# Editing a minibinder against a MADS-box transcription factor

The target is MADS-box transcription factor 23-like isoform X1, from Mesangiospermae.

Target sequence: MARGKIAIRRIDNPASRQVTFSKRKSGLIKKAKELAILCDAQVGVTIFSSTGRLYEYSSSSMKSIFDRYNEEKEHHQLLTPSSAAKLWRTEAERLRQQMEDLQENYRFTYYFFQEHA

Starting binder sequence: SNLRLIIALIFFNDGRNIEVLVERVSDDKVKYSLKINGEEKGSKEVDADSDEEDLKEEFAEFLSPYLSPEIIEVLLEAFKLVVRQ

Backbone model:
């Protein structure tokens, strides 16, 4: 088979999707680690999955990534560690709430158990 | 439905911070966006079934003024993760 154009497609089988998710998540994290080393960078990755789970990776800690992001964005304002952590958690919580609102009518936990039973 | 959102925050020693967002917005469309130091540099919706090599070329053209190849590879891996779920 010639190495040419390969369309990227959704995987319909739930068991194959779960295996592929773990494999792709590991690949993404591998590239994030390589980026952090090769470019001398601090990297943080946050993944919200369709099952409502949060996965995080950081080359240091997510808290320190958030603290640095917030510090540079606000320039010379110093936030306490608790304020900075709260601000980041507020953003993540807002996104999680948006996901929960979309999934409310489908009873996410019920569908999750049905798909995995 | 499927994977909705990946946020990557990247901080370089030169003081840049980079936020990359990849989100599946429908069964057919994935959105990616780029902020540098809090400023939106661009966003684009692409077909979820886009060819990988075409995406690499598009990412390189759209993002290369701002991003190294290593960051573009992270974006591609994020896109593949979002699409294959």
């Amino acid at each position: 088979m010639a190495r040419g154009k390969i369309a990227i497609r959704r995987i319909d089988n739930p068991a194959s999707r779960q295996v592929t998710f773990s494999k792709r998540k590991s690949g993404l994290i591998k590239k994030a680690k390589e980026l952090a080393i090769l470019c001398d960078a601090q990297v943080g990755v946050t993944i919200f999955s369709s099952t409502g789970r949060l996965y995080e990776y950081s080359s240091s800690s997510m808290k320190s990534i958030f603290d640095r992001y917030n510090e540079e964005k606000e320039h010379h304002q110093l936030l306490t560690p608790s304020s900075a952590a709260k601000l980041w958690r507020t953003e993540a919580e807002r996104l999680r709430q948006q996901m929960e609102d979309l999934q409310e009518n489908y009873r996410f936990t019920y569908y999750f158990f049905q798909e995995h039973a | 439905s499927n994977l909705r959102l990946i946020i990557a925050l990247i901080f370089f020693n030169d003081g840049r911070n980079i936020e990359v967002l990849v989100e599946r917005v429908s069964d057919d469309k994935v959105k990616y966006s780029l902020k540098i130091n809090g400023e939106e540099k661009g966003s684009k919706e692409v077909d979820a079934d886009s060819d990988e090599e075409d995406l690499k070329e598009e990412f390189a053209e759209f993002l290369s003024p701002y991003l190294s190849p290593e960051i573009i590879e992270v974006l591609l891996e994020a896109f593949k993760l979002v699409v294959r779920q």

All structures and binding outcomes here are computed estimates, and none has been measured.

Trial 1. Here Leu9Asn and Arg24Gln are examined in the starting binder, our first template. Predicted binding is greatly diminished. Binder Leu9, in the first strand, pairs its backbone with target Gly44 and rests against Ile65 and Tyr69, while binder Arg24 only grazes target Arg10. The variant cannot be placed reliably. Polar asparagine probably suits that hydrophobic patch poorly, though neither edit is tested alone.

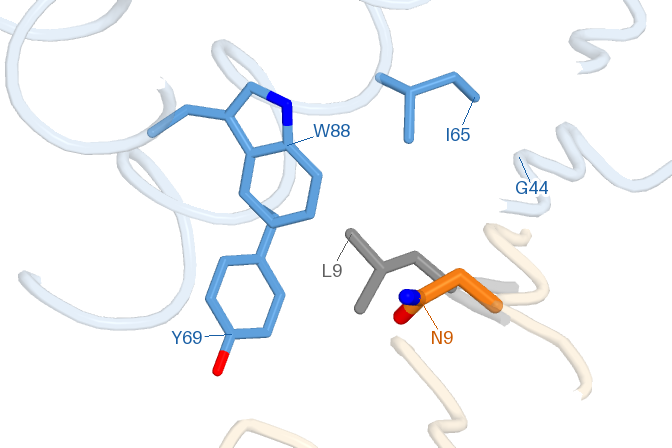
Leu9Asn overlaid on the template's pose near target Gly44, Ile65 and Tyr69, with the old side chain gray, the new one orange and target residues blue. In every panel, a dashed line is a polar contact in that particular model; the text follows the consensus of the predictions, so the two can differ.

Trial 2. Now, when it comes to Glu53Gln and Arg84Asn, predicted binding gets better. Binder position 53 makes no lasting contact either way. Arg84, in the binder's second helix, touches target Ile8 and Thr20 but sits near the positive charge of target Arg24. Neutral asparagine keeps the Thr20 contact and plausibly relieves that repulsion. Both edits enter the template.

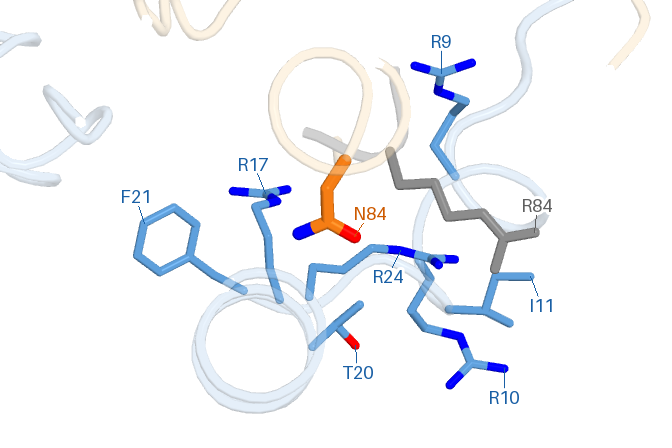
Arg84Asn with target Thr20, Phe21 and Arg24.

Trial 3. Leu5Gln and Leu81Pro come next, and their predicted consequence for complex formation is a large loss. Binder Leu5 lies against target Phe48 and bonds to its backbone, while binder Leu81 nestles among target Phe21, Arg24, Lys25 and Ile47. No dependable arrangement emerges afterward. Both hydrophobic side chains are gone, and proline may also distort the second helix.

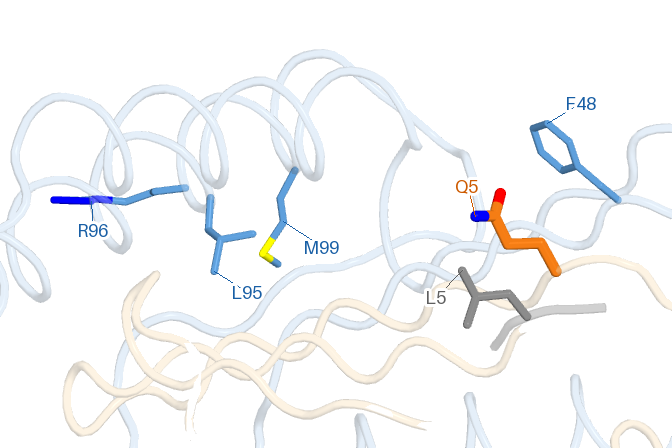
Leu5Gln with target Phe48, Leu95 and Met99.

Trial 4. For Asn13Tyr and Glu70Ile, the predicted change in binding is a decrease. Binder Asn13 hydrogen-bonds to target Asp40, whereas tyrosine simply leans on Cys39 and Ala41. Binder Glu70 reaches target Leu35, Leu38 and Cys39, but isoleucine keeps only Leu35. The lost hydrogen bonds or the shorter reach could be responsible.

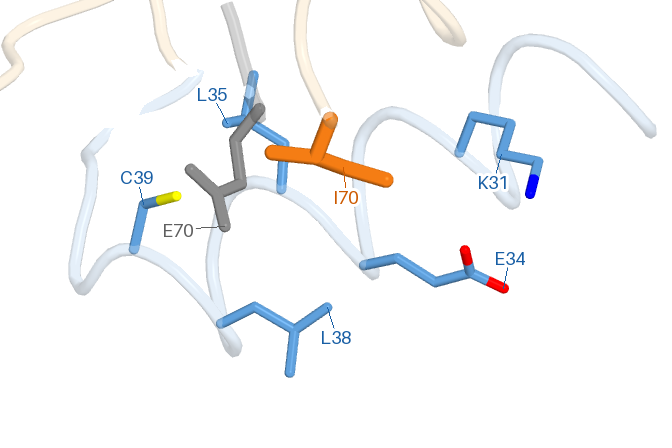
Glu70Ile with target Leu35, Leu38 and Cys39.

Trial 5. Here the edits are Asn2Phe and Glu77Asp, and modelled binding is diminished. Binder position 2 trades target Ser50 for Arg10 and Met99. Binder Glu77 spans target Gly27, Leu28 and Lys31, while the shorter aspartate holds only Lys31, with a salt bridge. The binder shifts, and its Glu70 and Val74 leave target Leu35, suggesting that the new contacts do not repay the lost helix packing.

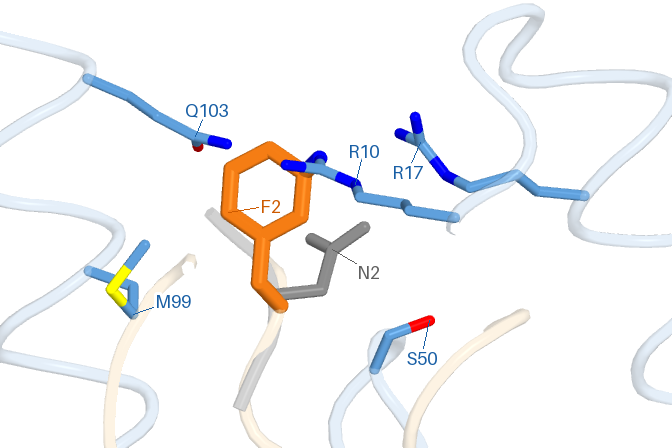
Asn2Phe near target Arg10, Ser50 and Met99, with the template overlaid on the new pose.

Trial 6. When it comes to Arg4Asp and Glu70Arg, predicted binding stays about where it was. Binder Arg4 hydrogen-bonds to target Ser50, which aspartate merely brushes. Arginine at binder position 70 gives up target Leu35 but keeps Leu38 and Cys39, hinting that length matters more than charge there. The template is unchanged.

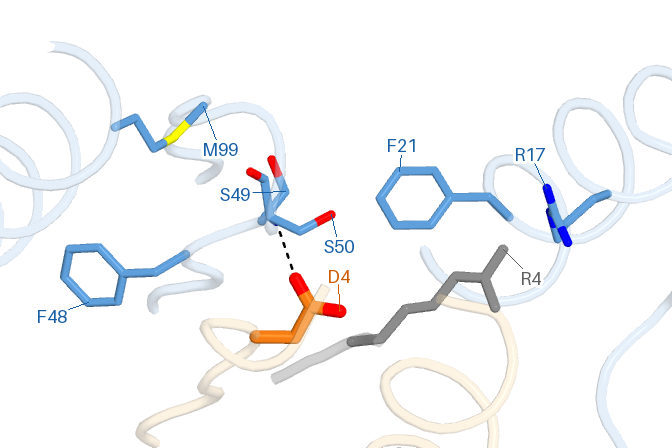
Arg4Asp with target Phe48, Ser49 and Ser50.

Trial 7. With Asn13Pro and Lys80Asn, the computed consequence for complex formation is a heavy loss. In the template, Asn13 hydrogen-bonds to target Asp40, and Lys80 lies against target Arg24 despite their like charges. The variant has no convincing docked position. Proline lacks a backbone amide hydrogen and may upset the first strand, although shortening Lys80 could also contribute.

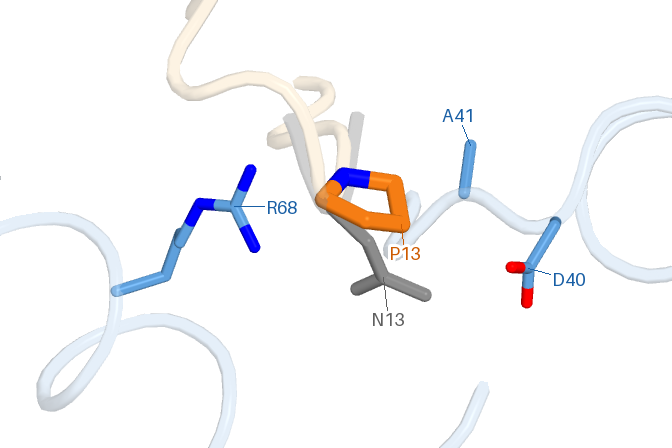
Asn13Pro overlaid on the template's pose near target Asp40, Ala41 and Arg68.

Trial 8. For Ile7Ser and Lys80Asp, expected binding shows a steep decrease. Serine keeps the backbone bond from binder position 7 to target Thr46. Aspartate might seem a natural partner for target Arg24, yet it loses lysine's contact and finds no stable replacement. The binder moves, and its Glu70 leaves target Leu35 and Cys39. Both new side chains may be too small to support the original fit.

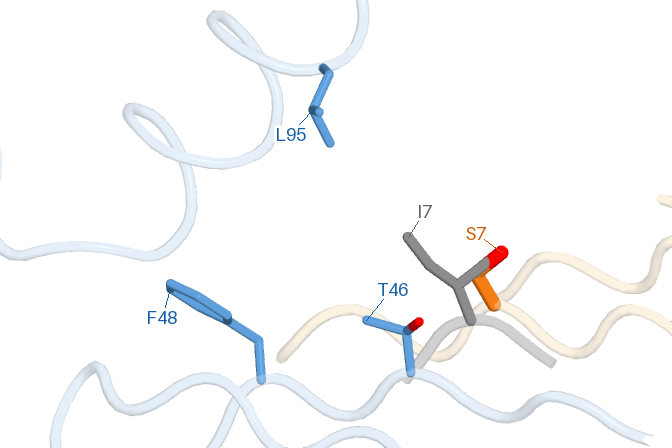
Ile7Ser with target Thr46, Phe48 and Leu95.

Trial 9. Here Asn17Met and Val83Ile are examined, and predicted binding is enhanced. Asn17, in the binder's second strand, hardly reaches target Glu72, whereas flexible methionine lies along Tyr69, Glu72 and Lys73. Binder Val83 has no persistent contact in this template, but isoleucine meets target Ile8 and Arg9 and pairs backbones with Arg10. Binder Asn84 gains bonds to the backbone of target Arg9 and Ile11, although binder Leu81 loses some packing. Extra nonpolar reach may help at both sites, and both edits are carried forward.

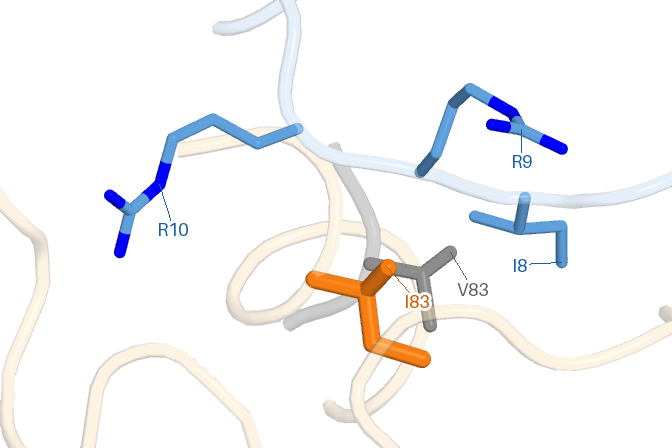
Val83Ile with target Ile8, Arg9 and Arg10.

Trial 10. Now, with Ile6Lys and Ala8Leu, modelled binding gets better. Binder Ile6 rests on target Leu28 and Ile47, and binder Ala8 skims target Gly44 and Val45. Their replacements form backbone hydrogen bonds with target Phe48 and Thr46, respectively, roles that binder positions 5 and 7 hold in the starting design. The strand pairing has apparently slipped by one residue, and binder Ile10 gains contact with target Tyr69. This realignment may matter more than either side chain. Both edits join the template.

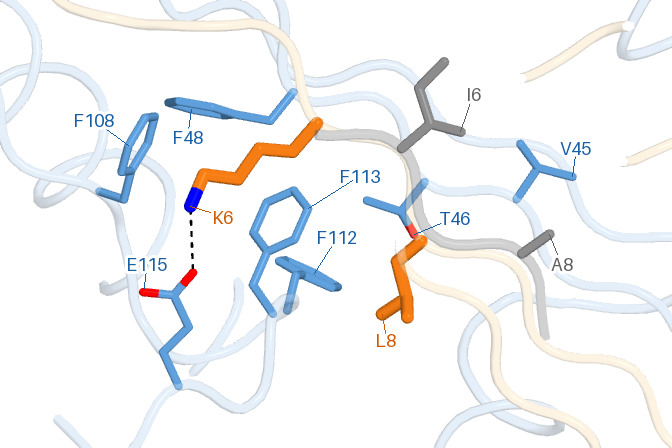
Ile6Lys and Ala8Leu with target Val45, Thr46 and Phe48.

Trial 11. Leu5Met and Gln53Glu make essentially no difference to predicted complex formation. Methionine, also hydrophobic, takes over binder Leu5's contacts with target Phe21 and Ser49. Binder position 53 still has no regular partner, and its uneventful return to glutamate points to Arg84Asn as the likelier contributor in trial 2. Neither edit is kept.

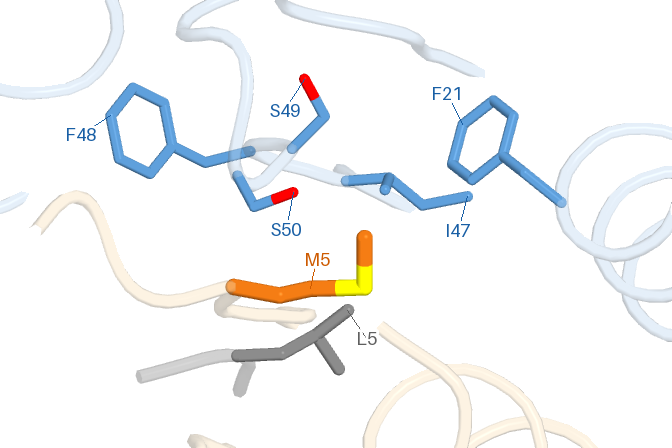
Leu5Met with target Phe21, Ile47 and Ser49.

Trial 12. For Leu5Met paired with Glu52Lys, the computed change in binding is negligible. Methionine again preserves the contacts with target Phe21 and Ser49. Binder position 52 goes from grazing target Ile8 to grazing target Ile6, probably too peripheral a role for charge reversal to count. The template stands.

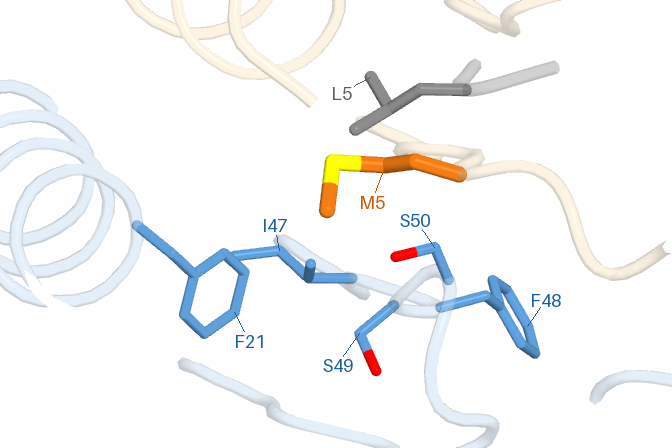
Leu5Met with target Phe21, Phe48 and Ser49.

Trial 13. Here we examine Asn2Gly and Leu5Thr. Predicted binding is largely unaffected, so the template stays. Binder position 2 has no settled contact before or after. Threonine exchanges leucine's packing against target Phe21 and Ser49 for a hydrogen bond to the Ser50 backbone, which may be a roughly even trade in this binder loop.

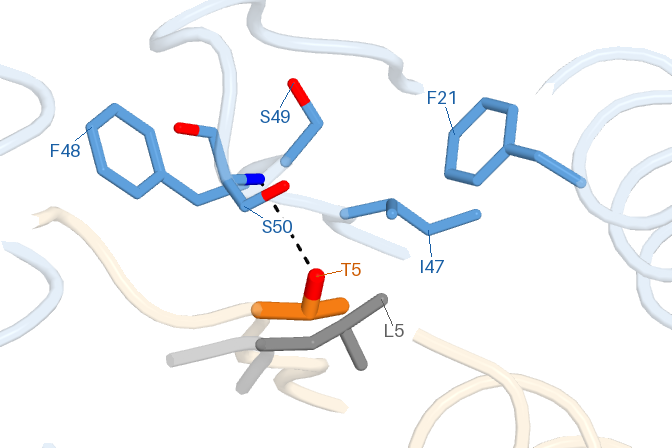
Leu5Thr with target Phe21, Ser49 and Ser50.

Trial 14. When it comes to Leu8Pro and Ala48Ile, expected binding gets worse. Proline retains a backbone bond with target Thr46 and also presses against it, but binder Ile10 loses target Ile65. Binder position 48 gives up only faint contacts with target Ile8 and Arg9. Proline can accept a backbone hydrogen bond but cannot donate one, so a less regular strand is a plausible cause.

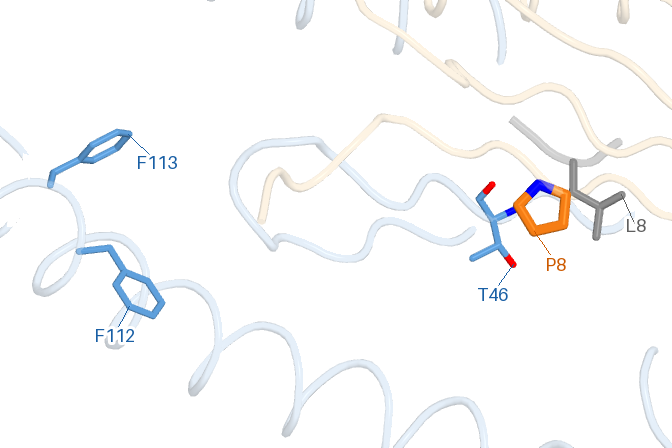
Leu8Pro with target Thr46, Phe112 and Phe113.

Trial 15. For Lys6His and Ile10Pro, the predicted consequence for complex formation is a large loss. Binder Ile10 pairs with target Gly44 and covers Ile65 and Tyr69, while proline ends up beside Asp40. Binder position 6 switches its backbone pairing from target Phe48 to Gly44 and touches Phe66. The strand is thus displaced, perhaps because proline cannot supply isoleucine's combination of pairing and packing.

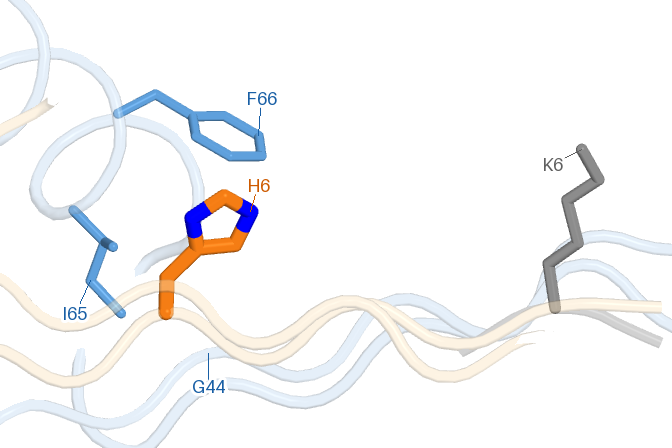
Lys6His near target Gly44, Ile65 and Phe66, with the template overlaid on the new pose.

Trial 16. With Asn13Pro and Val74Lys, the modelled change in binding is a sharp decrease. Template Asn13 now bonds to the backbone of target Cys39 and touches Ala41, while template Val74 sits against target Lys31 and Leu35. The variant's placement is too uncertain to read contacts from. Proline may again disturb the strand, and lysine would bring positive charge close to target Lys31.

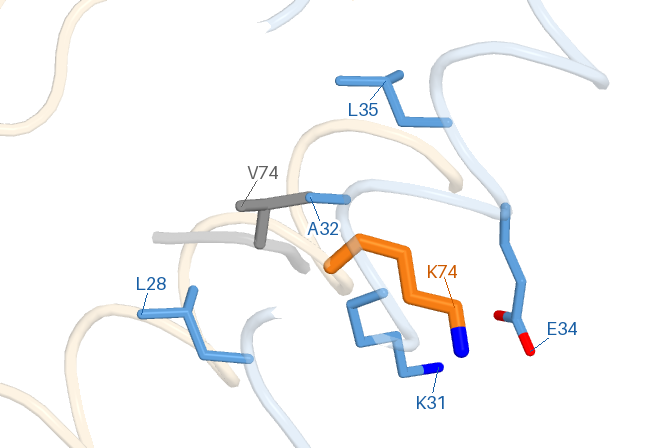
Val74Lys overlaid on the template's pose near target Leu28, Lys31 and Leu35.

Trial 17. Here Phe11Gln and Lys80Ser are examined, and computed binding is much diminished. Binder Phe11 fits against target Leu35 and Val43, whereas glutamine only skims Cys39 and Ala41. Binder Lys80 lies along target Ile8 and Arg24, but serine scarcely reaches the latter. The pose changes, breaking the backbone bond between binder Lys6 and target Phe48. Lost nonpolar surface at either site could explain this.

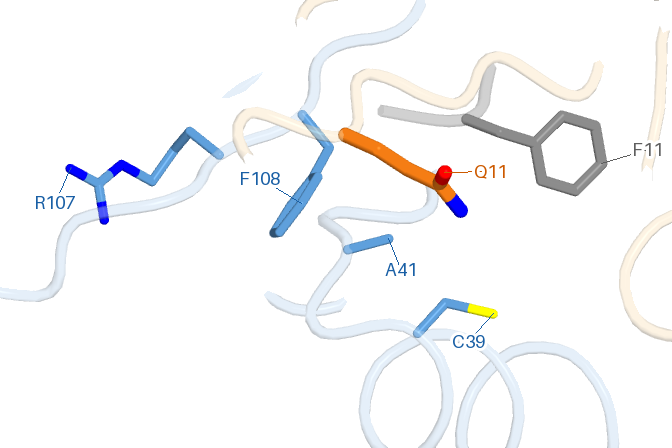
Phe11Gln near target Cys39 and Ala41, with the template overlaid on the new pose.

Trial 18. Now, when it comes to Glu52Ala and Leu81Arg, predicted binding gets far worse. Binder position 52 loses just a glancing contact with target Ile8. Binder Leu81 rests on target Phe21 and Arg24, while arginine, in a shifted pose, lands by Gly27 and the similarly charged Lys31. Since position 52 tolerates a change in trial 12, putting charge into leucine's packing site is the likelier cause.

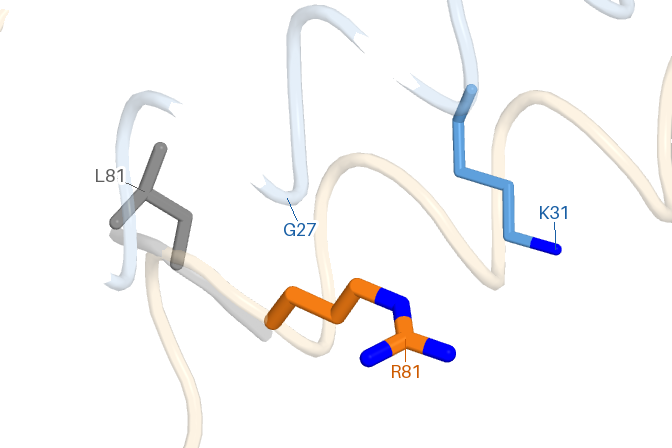
Leu81Arg near target Gly27 and Lys31, with the template overlaid on the new pose.

The best design overall is the template from trial 10, which is predicted to bind far better than the start. It carries Ile6Lys, Ala8Leu, Asn17Met, Glu53Gln, Val83Ile and Arg84Asn.

Final binder sequence: SNLRLKILLIFFNDGRMIEVLVERVSDDKVKYSLKINGEEKGSKEVDADSDEQDLKEEFAEFLSPYLSPEIIEVLLEAFKLVINQ

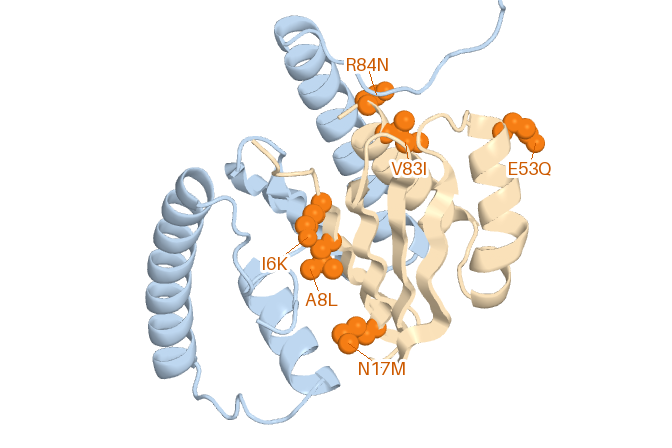
The whole final complex, with the target pale blue, the binder pale orange and side chains that differ from the start as orange spheres.

The predictions favor a binder whose first strand pairs with the target's, joining binder positions 6, 8, 10 and 12 to the backbones of target Phe48, Thr46, Gly44 and Gln42. Hydrophobic side chains flank that seam: binder Ile7 on target Leu28 and Ile47, binder Phe11 on target Leu35 and Val43, and binder Ile10, Phe12 and Met17 around target Tyr69. Asparagine at binder position 13 adds a hydrogen bond at the strand's end.

Along the binder's second helix, they favor nonpolar residues at 74, 81 and 83, long side chains at 70, 77 and 80, and a neutral hydrogen-bonding residue at 84, near target Arg24. Binder positions 5, 52 and 53 allow some variety. Because the edits come in pairs, the cautions are inferences: avoid proline in the pairing strand or this helix, polar or charged replacements at binder positions 9, 11, 74 and 81, and shortening Lys80 merely to remove its charge.